How does a small helical protein hold a surface that changes character halfway along? The site on this target, a chorismate mutase from an unclassified Lachnospiraceae bacterium, begins as a loop rich in greasy side chains and runs into a helix that carries charges. A binder has to offer oily surface to one part, and hydrogen bonds and matching charge to the other. No affinity is measured here: structures and verdicts alike come from computed predictions.

Target sequence: MTDTDLQLQALRKDINAIDDELVKLFIQRMETAGKIGSLKKEAGLPVLNVKREDEVKERLTADVPEVYKESVKNLYDSIFSISRDYQESLKRK

Binder sequence at the start, the first template: SEEMREIEAMIALLQDELKDLIENYKYVKEKKRKMEEAGDKDEAKRRKLESYLRQHRRNIREIKEQIRALKRKQ

Predicted structure:
Amino acid sequence: MTDTDLQLQALRKDINAIDDELVKLFIQRMETAGKIGSLKKEAGLPVLNVKREDEVKERLTADVPEVYKESVKNLYDSIFSISRDYQESLKRK
Amino acid sequence: SEEMREIEAMIALLQDELKDLIENYKYVKEKKRKMEEAGDKDEAKRRKLESYLRQHRRNIREIKEQIRALKRKQ
């Protein structure tokens, strides 16, 4: 087993631990989005708010290293899309 | 009456939401206008902005109808 193989194994272990935490936080976010979606269903309120989403992305990336800003914005485009679809599915039930 | 106060409160909530929807519609329309003025040819981005405009227009219509329905109960 090469020295490179050992370093890769350690880094893969680190990524796996990070992924476990990412999933936990994402599930917590989805649960909160579900509560928001239920309240919006009860009140007849729309889910989509592009200005708020853009403001959130700007706030979240304000202190992010430049090299990662676009990645974080792309991640949150996906998160917003997934979250809106989930909230809309709850409104239609 | 208690029922009338509840209807009035819901109308006020929906009127605030309508104001926010109109502001958002204008915001998205301005994003599209700036993209066009800059000569940005990203077709996927243009289609997404147009989809958002359609969704906001639909949401505005739906909120207006909800307000009308509640006013008819008064």

The target's loop supplies G44, L45, P46, L48 and N49; its helix supplies V50, K51 and D54. Two binder helices cover them. Every change below is made in the binder, always on the current template.

Consider the mutant L13H/Y27K/Q55W/Q66D. On helix 1, L13 has no steady contact, while Y27 lies against the target's V50, K51 and D54 and hydrogen-bonds to D54. On helix 2, Q55 rests on L48, and the Q66 side chain bonds to the backbone of G44. Would this set be a gain or a loss for binding to the target? A loss, and a large one by prediction. The model offers no trustworthy placement, so the new contacts are unknown. K27 gives up an aromatic ring, which may hurt, but the four changes can't be separated.

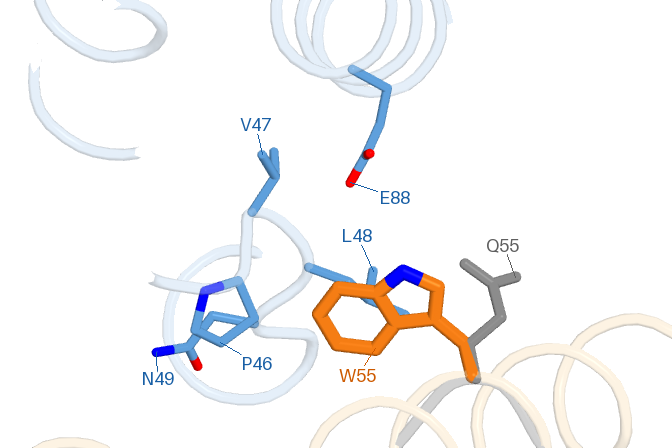
Q55W, with the old side chain in gray, the new one in orange and the target's P46, L48 and N49 among the residues in blue, laid onto the earlier design's pose. Here and below, any dashes link polar atoms that lie close in one sampled model; a bond that most other predictions lack is treated as absent in the text.

Now take N24F/Y27E/Y52W/N59W. N24 hydrogen-bonds to the target's N49 and to the backbone of V50 and K51; Y27 covers V50, K51 and D54; on helix 2, Y52 touches L48 and V50, and N59 touches P46. Should this combination be avoided? Yes, predicted binding drops sharply. No reliable pose comes back. One plausible factor is that F24 has no polar side chain to replace N24's hydrogen bonds, though any of the four could be responsible.

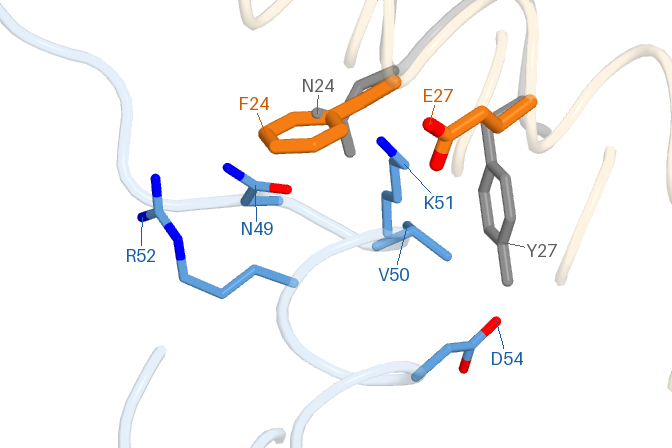
N24F and Y27E near the target's N49, V50, K51 and D54, laid onto the earlier design's pose.

The mutant E23H/N24T/Y27F/K31R stays on helix 1. E23 forms a salt bridge with the target's K51, K31 forms one with D54, and N24 and Y27 make the bonds already described. True or false: this set would boost the binder's affinity for the target. False; modelled affinity goes down, by a lot. The interface can't be placed with confidence. F27 lacks the hydroxyl of Y27, a likely cost beside D54, yet the result belongs to the whole set.

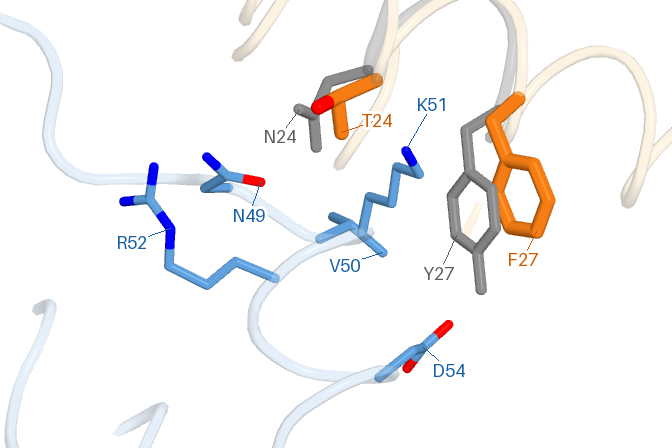
N24T and Y27F near the target's N49, V50, K51 and D54, laid onto the earlier design's pose.

Y52F is a single change that removes one hydroxyl. In the template, Y52 lies against the target's L48 and V50. Should I expect Y52F to boost binding? No, expect a steep decline, according to the prediction. The mutant's contacts are not resolved. The template shows only packing here, which F52 might be thought to keep, so the contacts don't explain the result.

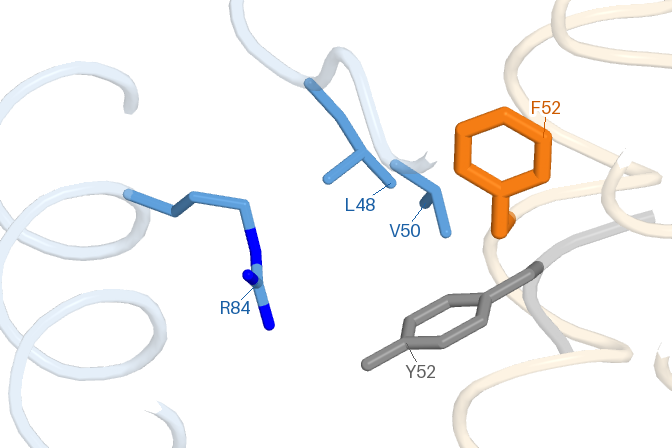
Y52F beside the target's L48, V50 and R84.

What if the same residue, which touches L48 and V50, becomes small and aliphatic? Would Y52V be a gain or a loss for binding to the target? A loss, in the prediction, though not described as a large one. Again the pose is too uncertain to read. V52 is smaller and may cover less of the target, but size can't be the whole story, since the larger F52 fares very poorly too.

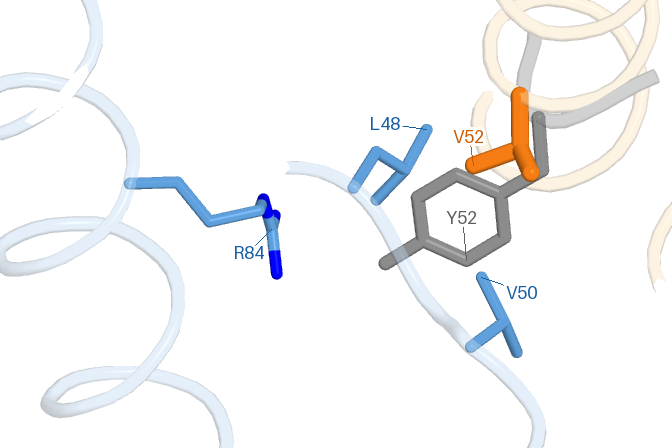
Y52V beside the target's L48, V50 and R84.

Y27E tests position 27 alone. Y27 spans the target's V50, K51 and D54 and hydrogen-bonds to D54. Should Y27E be avoided? Yes, predicted binding falls steeply. Where E27 ends up is unclear. It replaces a neutral aromatic with a negative charge near the negative D54, and repulsion is a reasonable inference.

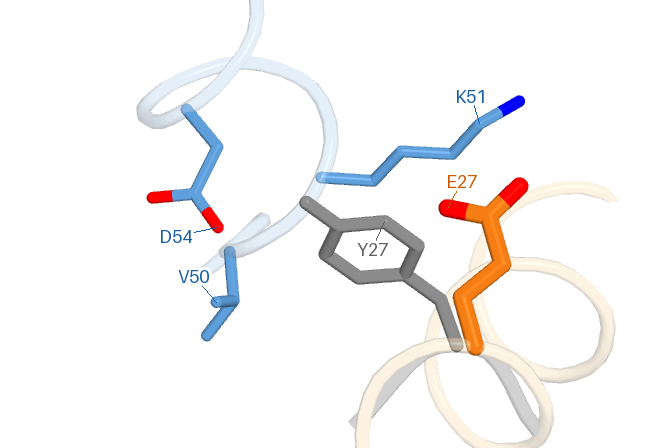
Y27E near the target's V50, K51 and D54, laid onto the earlier design's pose.

On helix 2, H56 sits against the target's L48 and V50. True or false: H56F would boost the binder's affinity for the target. True, predicted affinity goes up, and by a large margin. F56 meets the same two residues, while the salt bridge from E23 to K51 disappears from the model. A greasier ring probably suits these greasy neighbors better. This mutant becomes the template, so F56 is carried forward.

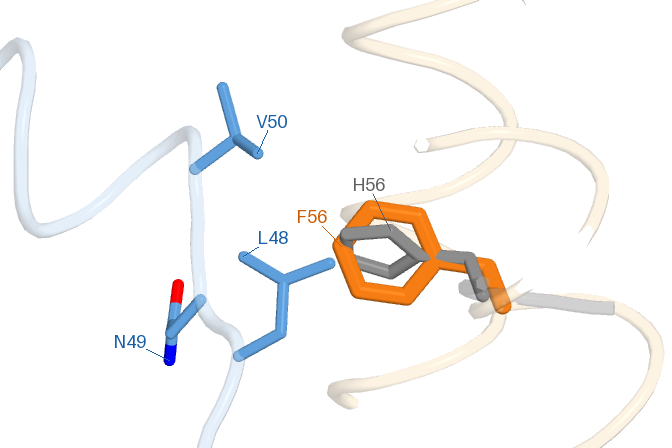
H56F beside the target's L48, N49 and V50.

I63, further along helix 2, only grazes the target's G44 and P46. Should I expect I63W to boost binding? No, expect a sharp decline, by the model's reckoning. W63 does reach G44, L45 and P46, but N59 loses its contact with P46 and Q66 its bond to the backbone of G44. The bulky ring seems to gain its own contacts at its neighbors' expense.

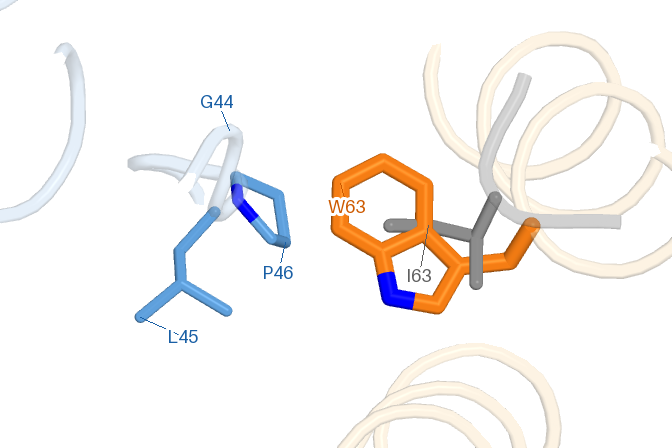
I63W beside the target's G44, L45 and P46.

K31 on helix 1 forms a salt bridge with the target's D54. Would K31D be a gain or a loss for binding to the target? A loss, predicted to be large. D31 now sits close to D54 with the same negative charge. Attraction has likely become repulsion.

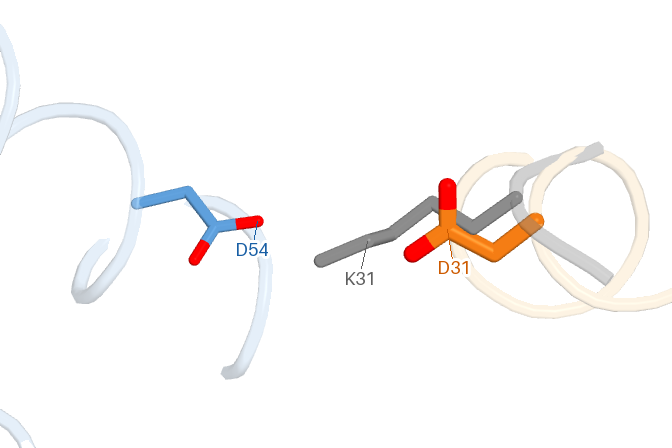
K31D beside the target's D54.

The mutant L14I/E17N/Y52W/Q55L touches both helices. L14 hardly meets the target's A43 and L45; E17 lies on L45 and P46; Y52 covers L48 and V50; Q55 covers L48. Should it be avoided? Yes, predicted binding drops heavily. W52 and L55 keep the old contacts, but N17 keeps only L45, I14 has nothing steady, and the polar bonds of D20 to N49 and Q66 to G44 vanish, as does N59's contact with P46. Losing those bonds probably matters, though no single change can be blamed.

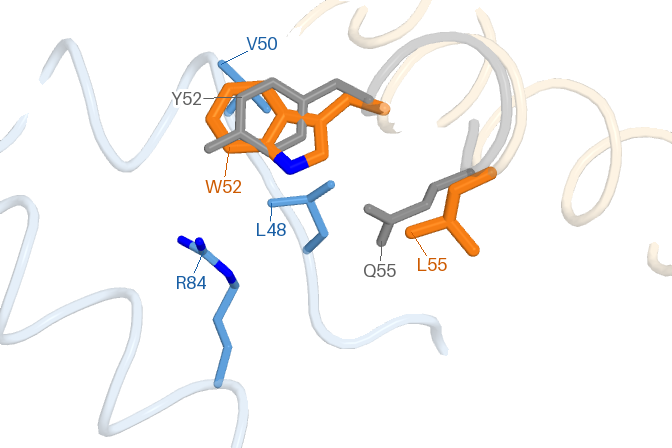
Y52W and Q55L beside the target's L48, V50 and R84.

In E17R/K31N/N59S/Q66E, E17 starts on the target's L45 and P46, K31 pairs with D54, N59 touches P46, and Q66 bonds to the backbone of G44. True or false: this set would boost the binder's affinity for the target. False; computed affinity goes down, and far. The new contacts can't be read. N31 has no charge to pair with D54, a probable cost, but three other changes come with it.

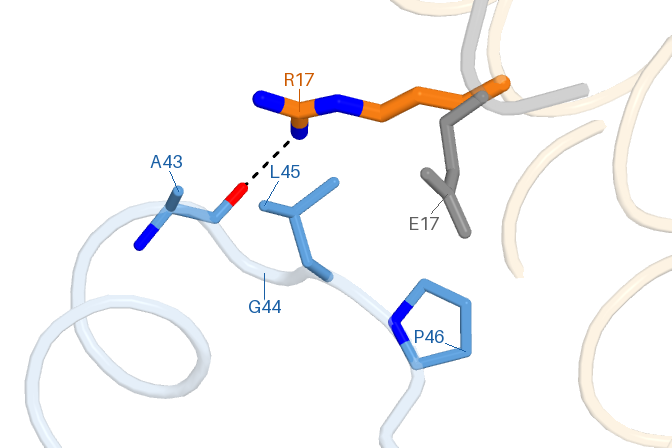
E17R beside the target's A43, G44, L45 and P46.

The template's F56 lies on the target's L48 and V50. Should I expect F56V to boost binding? No, expect a large decline, the prediction says. No dependable pose emerges. V56 is still greasy but much smaller, so it probably fills the space less well.

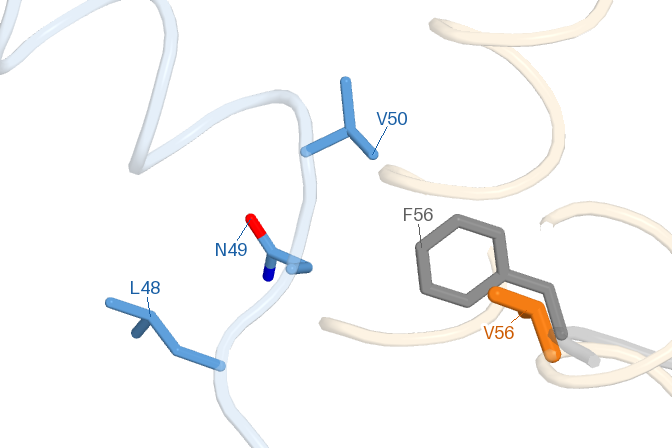
F56V beside the target's L48, N49 and V50.

Take E17M/Q55N/F56M/N59Y. E17 rests on the target's L45 and P46, Q55 on L48, F56 on L48 and V50, and N59 on P46. Would the set be a gain or a loss for binding to the target? A loss, and a large one in the model. The placement is again unsettled. M56 is greasy but not aromatic, which may count against it; the other three changes leave that open.

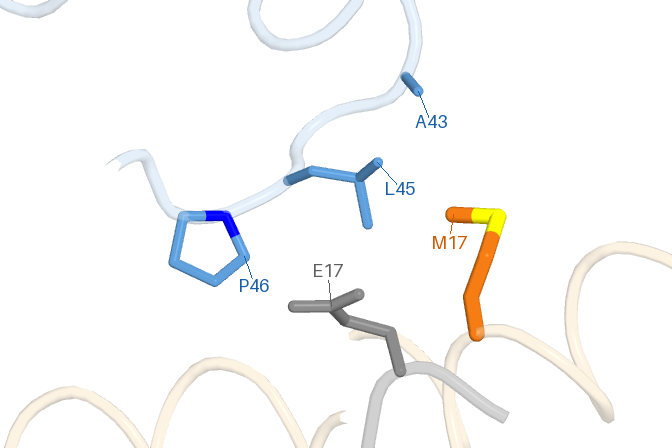
E17M beside the target's A43, L45 and P46.

The mutant Y52R/Q55H/I63H/Q66T changes only helix 2. Y52 covers the target's L48 and V50, Q55 covers L48, I63 grazes G44 and P46, and Q66 bonds to the backbone of G44. Should it be avoided? Yes, predicted binding drops sharply. Its contacts stay undefined. R52 brings a charge to a greasy patch, a likely penalty, but the set doesn't isolate it.

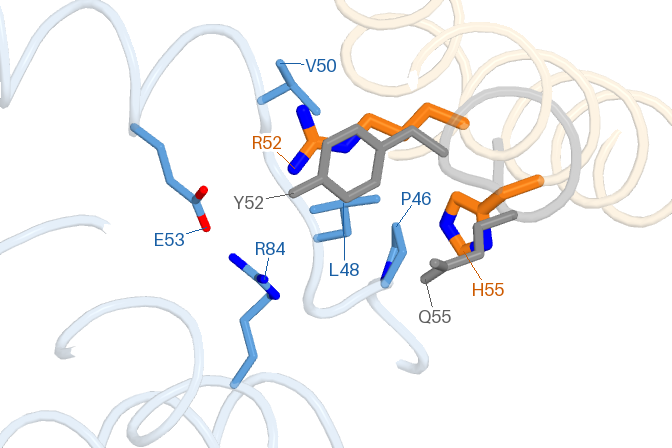
Y52R and Q55H beside the target's P46, L48, V50 and R84.

N24 packs on the target's N49, hydrogen-bonds to it, and bonds to the backbone of V50 and K51. True or false: N24Y would boost the binder's affinity for the target. False; predicted affinity goes down, by a wide margin. The pose can't be trusted. A large ring in place of a compact amide probably doesn't suit this polar spot.

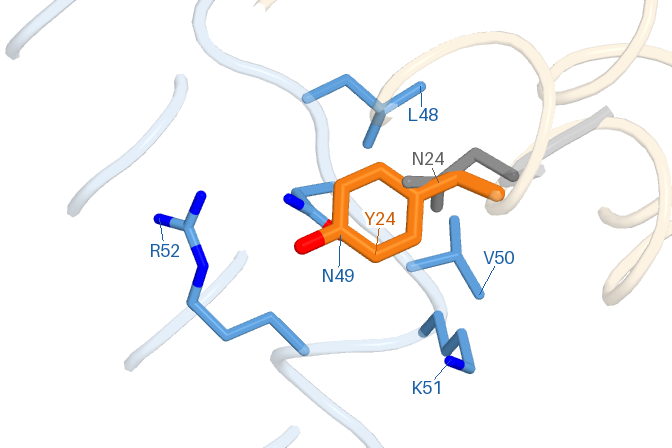
N24Y near the target's N49, V50 and K51, laid onto the earlier design's pose.

Does a ring without the hydroxyl do any better in place of N24 and its bonds to N49, V50 and K51? Should I expect N24F to boost binding? No, expect a large decline here too, on the model's evidence. F24 has no reliable placement either. It is bulky like Y24 and, in addition, its side chain can't hydrogen-bond.

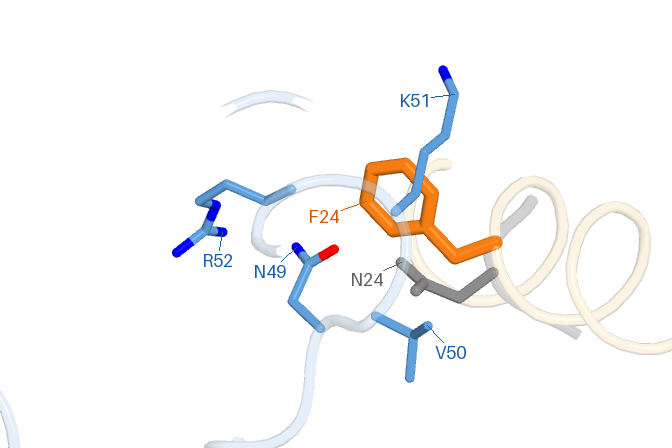
N24F near the target's N49, V50 and K51, laid onto the earlier design's pose.

Near the end of helix 2, the side chain of Q66 hydrogen-bonds to the backbone of the target's G44. Would Q66Y be a gain or a loss for binding to the target? Neither one, as far as the prediction can tell. Y66 makes no steady contact, so the bond from Q66 is apparently dispensable. The template is unchanged.

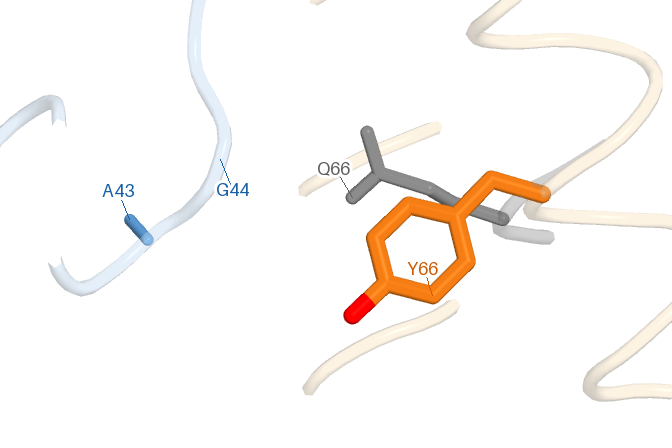
Q66Y beside the target's A43 and G44.

The mutant Q15E/D20N/N59F/Q66R spans both helices. Q15 touches nothing steadily, D20 hydrogen-bonds to the target's N49, N59 lies on P46, and Q66 bonds to the backbone of G44. Should it be avoided? No, it is predicted to boost binding, by a clear step. E15 still touches nothing and N20 keeps the bond to N49. F59 stays on P46, and R66 packs on G44 and bonds to the backbone of A43 as well as G44. The wider reach of R66 and the greasier F59 may both help, but the gain belongs to the set. All four changes enter the template.

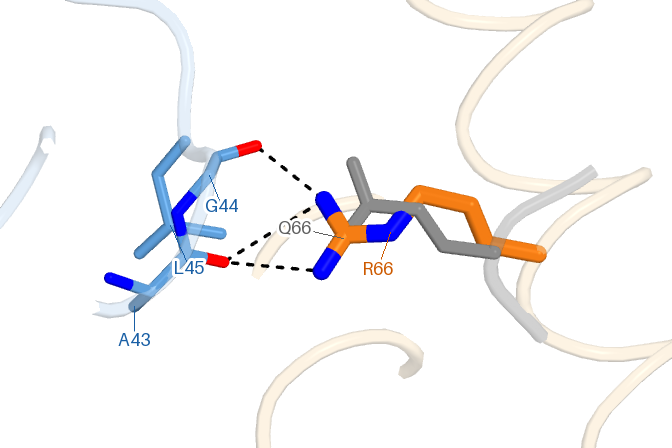
Q66R beside the target's A43, G44 and L45.

V28 on helix 1 packs on the target's V50. True or false: V28I would boost the binder's affinity for the target. False; modelled affinity stays about level. I28 still packs on V50, while L21 loses P46 and Q55 loses L48. One greasy side chain replaces another of similar size, which fits a flat result. V28 stays.

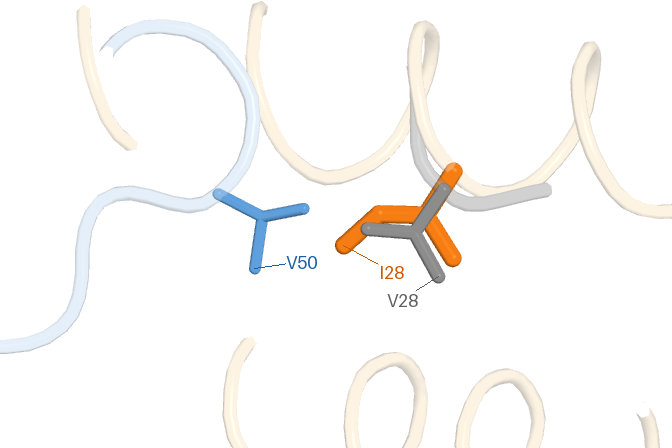
V28I beside the target's V50.

The best design overall is therefore the template that carries H56F and Q15E/D20N/N59F/Q66R, predicted to be far better than the start.

Final binder sequence: SEEMREIEAMIALLEDELKNLIENYKYVKEKKRKMEEAGDKDEAKRRKLESYLRQFRRFIREIKERIRALKRKQ

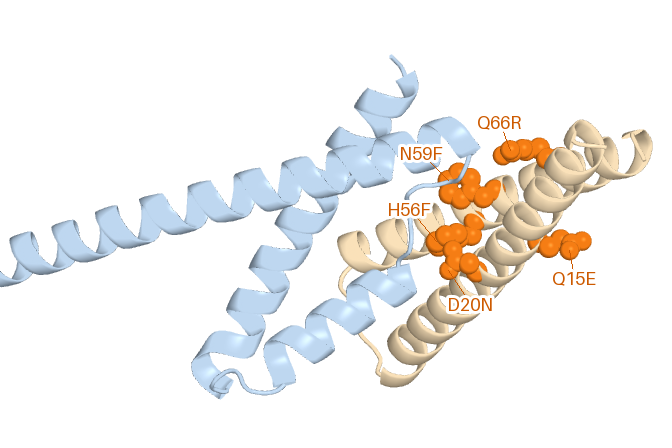
The whole final complex, with the target in pale blue, the binder in pale orange and the side chains that differ from the start as orange spheres.

What does this target want from a binder? The predictions favor a helix 1 that handles the polar stretch. N24 suits N49 and the nearby backbone, and the large aromatics Y and F each fail there alone. Y27 serves V50, K51 and D54; E27 fails alone, while K27 and F27 are seen only in losing sets. Position 31 favors a positive charge facing D54: D31 fails alone, and R31 is untested by itself. Position 28 accepts V or I against V50.

Helix 2 should cover the greasy part. F56 is the best-supported choice against L48 and V50, ahead of H and V. Y52 should stay, since both F and V lose, for reasons the contacts don't settle. I63 is better left alone than enlarged to W. F59 over P46 and R66 near A43 and G44 are promising, but they arrive together, and Y66 shows that position 66 tolerates losing its contact. E17 and Q55 are best kept for now, as their replacements appear only in losing sets. Above all, avoid negative charge near D54 and bulky rings in place of N24.